# Designing an antibody Fv against UPF0311 protein EYQ34_01415

The target is the bacterial UPF0311 protein EYQ34_01415: MCQACAMATEHLEVEHLFTLDLQVAEGVQVVKGGPHGTRIIAEVEGGSFTGERMSGRVVSPGGDWVTARSDRSLQLDVRLTLVTDDDAVILMQYKGIGDPNLGVARSAPQFETGDDRYGWINNVQGVGVGTLHPGGGVTYEVYSLTQMP

The starting Fv, numbered sequentially along each chain: VH: DVQLQESGPSLVKPSQTLSLTCSVTGDSKKSNRWSWIRKFPGNRLEYMGYVLRSGKTAYNPSLKSRISITRDTSKNQYYLDLNSVTTEDTATYYCANANLDYWGQGTLVTVSA VL: DIVLTQSPATLSVTPGNSVSLSCRASQSIYRNLHWYQQKSHESPRLLIKYASRLESGIPSRFRGRGRGTRFRLSINSVETEDFGMYFCQQSYERFPTFGGGTKLEIK

All structures and outcomes here are computed predictions, untested in the lab.

## The heavy- and light-chain loops

Problem: Heavy-chain N32 hydrogen-bonds to target G51 and S55, light-chain N32 to target E45's backbone, and light-chain Y50 to target S48. If I can only afford predicted gains, does heavy-chain N32H with light-chain N32S + Y50H qualify?

Solution: It doesn't; predicted binding plummets. The mutant has no reliable placement, and no single change can be blamed.

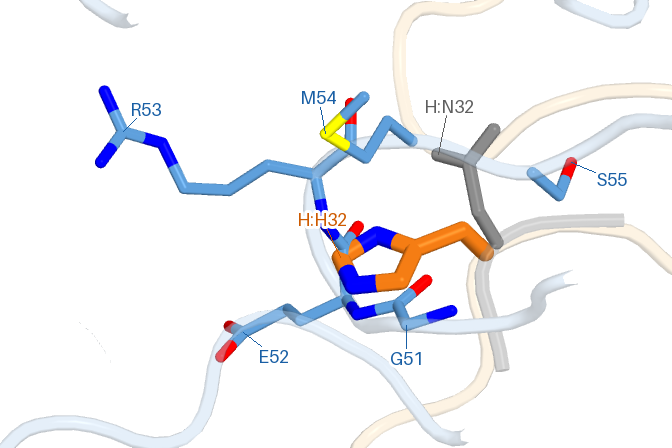
Heavy-chain N32H overlaid on the baseline pose near target G51 and S55, with the old side chain gray, the new orange and the target blue. Each close-up shows one of several predicted models, with close polar atoms joined by dashes; some don't hold up in repeat predictions, and the text doesn't count them.

Problem: Heavy-chain N99, in CDR-H3, hydrogen-bonds to target T50. Does N99F weaken or strengthen the association?

Solution: It weakens it sharply in the model, leaving the pose uncertain. Phenylalanine's ring cannot make that bond and may be too bulky.

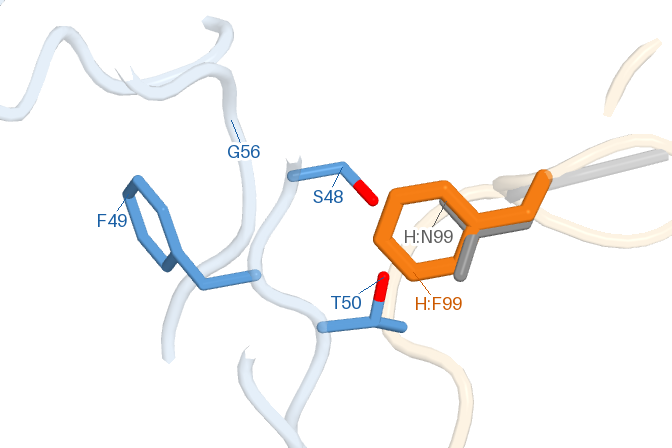
Heavy-chain N99F overlaid on the baseline pose near target S48 and T50.

Problem: Light-chain Y30 rests against target E45, light-chain Y50 covers target D21, Q23 and G47, and light-chain Y92 grazes target R57. Does Y30R + Y50Q + Y92F improve binding?

Solution: No, predicted binding worsens. Light-chain R30 gains a salt bridge to target E43, but light-chain Q50 keeps only target Q23. Losing the ring's broad contact may outweigh the new charge pair.

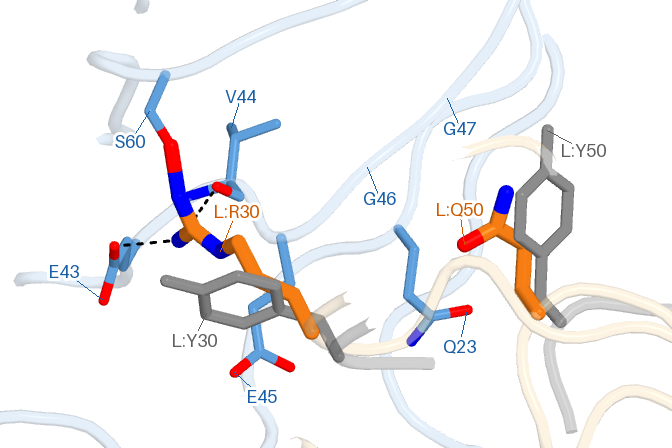
Light-chain Y50Q + Y30R near target Q23, E43 and E45.

## Around target D85 and E45

Problem: Heavy-chain R33 forms a salt bridge with target D85. Would R33Y make the binder better?

Solution: Probably not; it looks far worse, with no dependable pose. Neutral tyrosine likely leaves the aspartate without a countercharge.

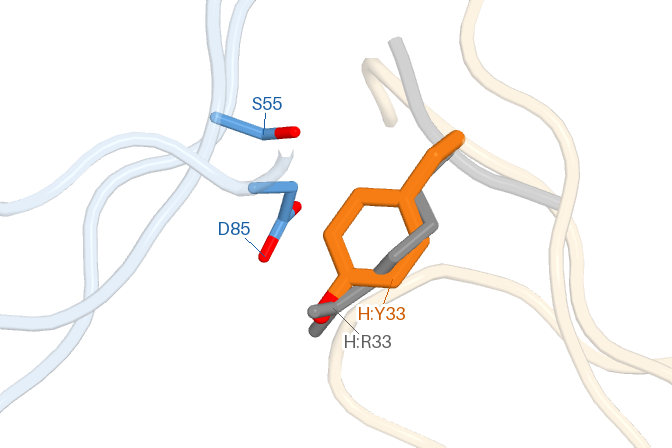
Heavy-chain R33Y overlaid on the baseline pose near target S55 and D85.

Problem: Light-chain Y30 contacts target E45, while light-chain Y92 and E93 skim target R57. Does Y30G + Y92R + E93D earn a place in my budget?

Solution: It doesn't; predicted binding is flat. Light-chain G30 gives up most of its contact, while light-chain R92 hydrogen-bonds to target E45's backbone. Losses and gains may cancel.

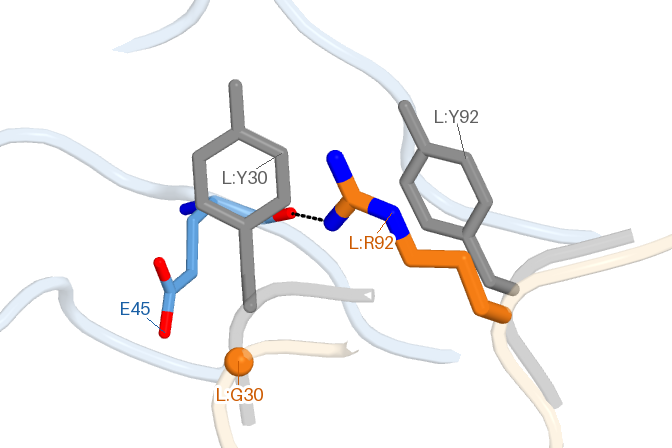
Light-chain Y92R + Y30G near target E45.

Problem: Heavy-chain R33 also lies snugly against target D85, its charge partner. Does R33I weaken or strengthen the association?

Solution: The prediction is much weaker, and the pose unresolved. Isoleucine, like tyrosine, lacks the positive charge this spot appears to need.

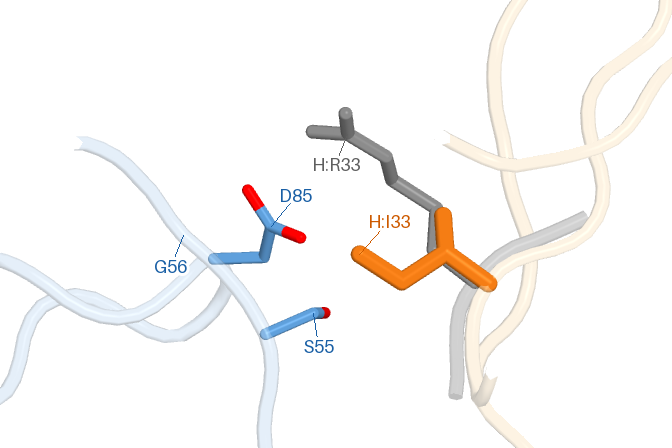
Heavy-chain R33I overlaid on the baseline pose near target S55 and D85.

## CDR-H1 and the CDR3 loops

Problem: Heavy-chain K30 leans on target H16, light-chain E93 brushes target R57, and light-chain R94 pairs with target D87. Does heavy-chain K30R with light-chain E93S + R94K improve binding?

Solution: Yes, in the model, and this mutant becomes the baseline. Heavy-chain R30 adds a salt bridge to target E141, light-chain K94 keeps the one to target D87, and light-chain Y92 gains a backbone hydrogen bond to target R57. Arginine's reach may help, though no change is tested alone.

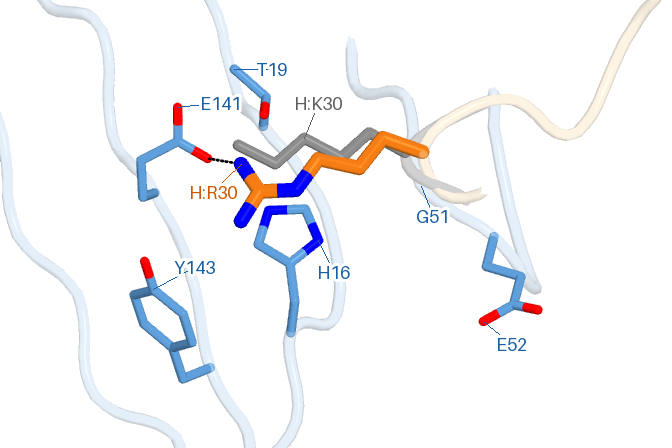
Heavy-chain K30R near target H16 and E141.

Problem: Heavy-chain N99 still hydrogen-bonds to target T50. Would N99F make this baseline better?

Solution: Probably not; it looks far worse. The ring settles against target S48 and T50, but that contact apparently cannot substitute for a small polar side chain.

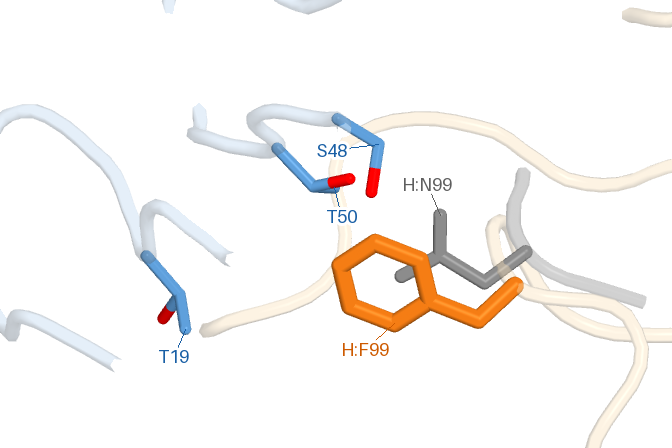
Heavy-chain N99F near target S48 and T50.

## CDR-H2 and the neighboring light-chain loops

Problem: Heavy-chain K56 sits close to target R117, another positive residue. Does K56S qualify for my budget?

Solution: It qualifies; predicted binding goes up, and the change joins the baseline. Serine only brushes target D86, so the benefit probably comes from removing repulsion.

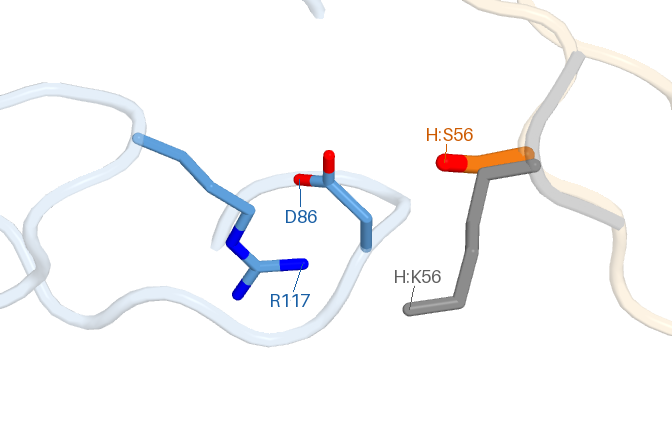
Heavy-chain K56S near target D86 and R117.

Problem: Light-chain S91 grazes target R57, light-chain Y92 bonds to it through the backbone, and light-chain K94 pairs with target D87. Does S91R + Y92N + K94S weaken or strengthen the association?

Solution: It is predicted to weaken it greatly. The backbone bond survives, but the salt bridge goes and light-chain R91 puts positive charge near target R57. Either could contribute.

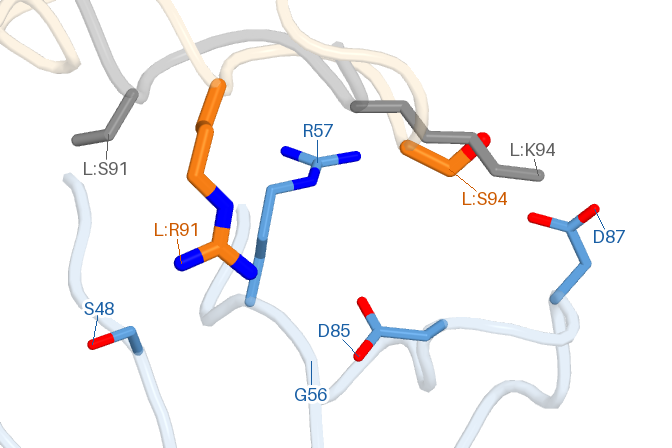
Light-chain K94S + S91R near target R57 and D87.

Problem: Heavy-chain Y50 hydrogen-bonds to target D85's backbone, light-chain R31 pairs with target E26, and light-chain Y92 bonds to target R57. Does heavy-chain Y50H with light-chain R31H + Y92N improve binding?

Solution: No, modelled binding gets worse. All three interactions disappear, and a new hydrogen bond from light-chain H31 to target E45 seems insufficient compensation.

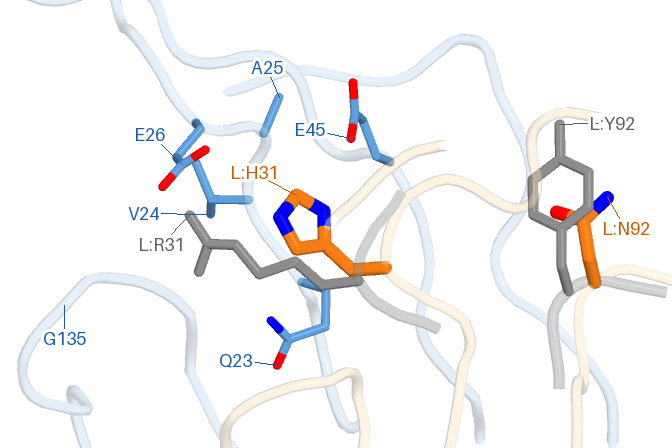
Light-chain R31H + Y92N with target Q23, E26 and E45.

Problem: Heavy-chain L52 nestles against target D85 and D86. Would L52S make the binder better?

Solution: Probably not; it looks far worse. Serine makes no lasting contact, and hydrogen bonds to target E52 and T50 vanish too. Leucine's bulk may steady the heavy chain even beside acidic residues.

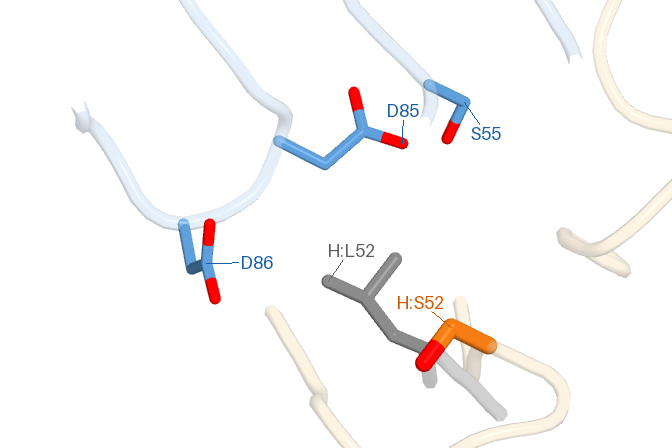
Heavy-chain L52S near target D85 and D86.

## The CDR1 loops and their surroundings

Problem: Heavy-chain R33 pairs with target D85 and light-chain R31 with target E26, while light-chain S93 skims target R57. Does heavy-chain R33G with light-chain R31E + S93L make my budget?

Solution: It doesn't; predicted binding falls steeply, and no trustworthy pose emerges. Removing two salt-bridge partners and placing glutamate near glutamate are plausible causes.

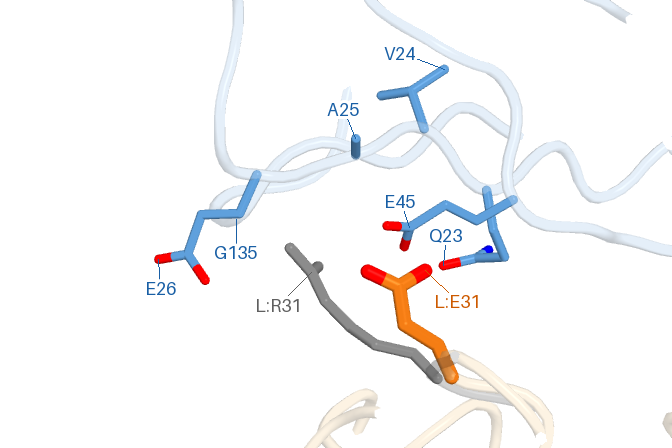
Light-chain R31E overlaid on the baseline pose near target E26 and E45.

Problem: Heavy-chain S31 lightly touches target T50, G51 and E52. Does S31G weaken or strengthen the association?

Solution: Neither, by prediction, so the baseline stays. Glycine remains at the margin, suggesting serine contributes little. Heavy-chain N99 loses its bond to target T50 at no evident cost, so that bond alone may not explain the N99F results.

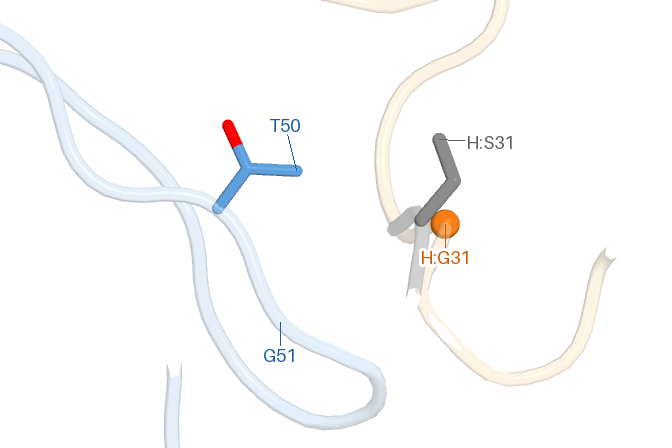
Heavy-chain S31G near target T50 and G51.

Problem: Heavy-chain S56 grazes target D86, and light-chain R31 and K94 pair with target E26 and D87. Does heavy-chain S56K with light-chain R31Y + K94L improve binding?

Solution: No, predicted binding is far worse and the placement unclear. The mutant removes two partners for target acids and presumably restores the repulsion with target R117.

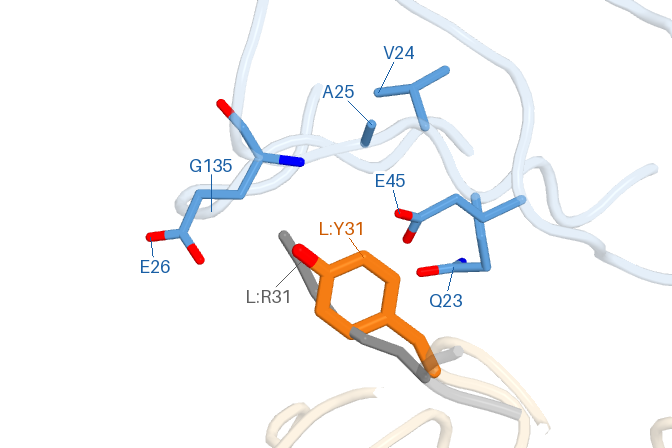
Light-chain R31Y overlaid on the baseline pose near target E26 and E45.

Problem: Heavy-chain N32 hydrogen-bonds to target G51 and S55, light-chain Y30 contacts target E45, and light-chain S93 brushes target R57. Would heavy-chain N32Y with light-chain Y30V + S93Y make the binder better?

Solution: Probably not; it looks far worse. Heavy-chain Y32 touches target H16, G51 and E52 but loses both bonds, and light-chain Y50 loses its bond to target S48. The larger residue may displace the binder, though its effect is not isolated.

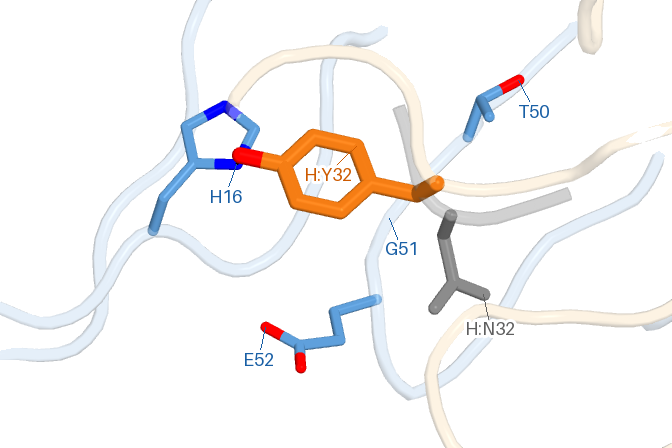
Heavy-chain N32Y near target H16, G51 and E52, with the old binder overlaid on the new pose.

## CDR-L2 against the target's strands

Problem: Light-chain Y50 covers target D21, Q23 and G47 and hydrogen-bonds to target S48. Does Y50L qualify for my budget?

Solution: It doesn't; predicted binding goes down. Leucine retains only target D21, and light-chain N32 loses its bond to target E45. Tyrosine's broad ring and hydroxyl seem to suit this surface, consistent with the mutants carrying histidine or glutamine here.

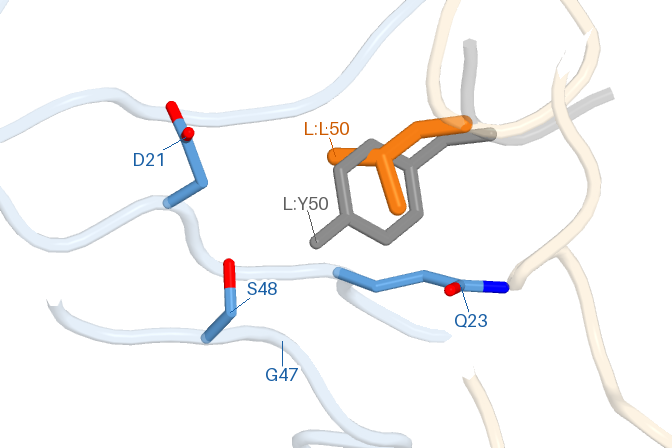
Light-chain Y50L near target D21, Q23, G47 and S48.

## What this target wants

The best design carries heavy-chain K30R + K56S and light-chain E93S + R94K, and is predicted to bind better than the start: VH: DVQLQESGPSLVKPSQTLSLTCSVTGDSKRSNRWSWIRKFPGNRLEYMGYVLRSGSTAYNPSLKSRISITRDTSKNQYYLDLNSVTTEDTATYYCANANLDYWGQGTLVTVSA VL: DIVLTQSPATLSVTPGNSVSLSCRASQSIYRNLHWYQQKSHESPRLLIKYASRLESGIPSRFRGRGRGTRFRLSINSVETEDFGMYFCQQSYSKFPTFGGGTKLEIK

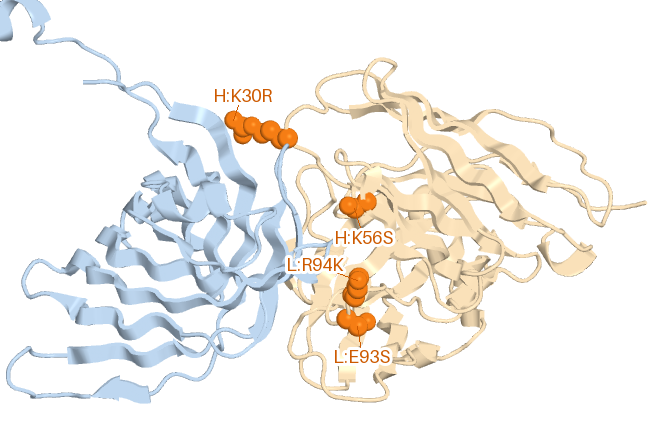
The final complex, with the target pale blue, the binder pale orange and the changed side chains as orange spheres.

The predictions favor positive side chains facing the target's acids. Heavy-chain R33 at target D85 has the clearest support. Heavy-chain R30 and light-chain R31 and K94 meet target E141, E26 and D87, though their evidence comes from combined changes. Light-chain K49, R53 and R67 add salt bridges to target D21 and E45, but are never varied.

Shape matters too. The models prefer leucine's bulk at heavy-chain 52, tyrosine at light-chain 50, and compact, polar asparagine at heavy-chain 99 and probably 32. Heavy-chain 31 and light-chain 30 look more forgiving.

They disfavor rings at those two asparagine sites, stripping the partners from target acids, and lysine at heavy-chain 56, where a small neutral residue better suits the neighborhood of target R117.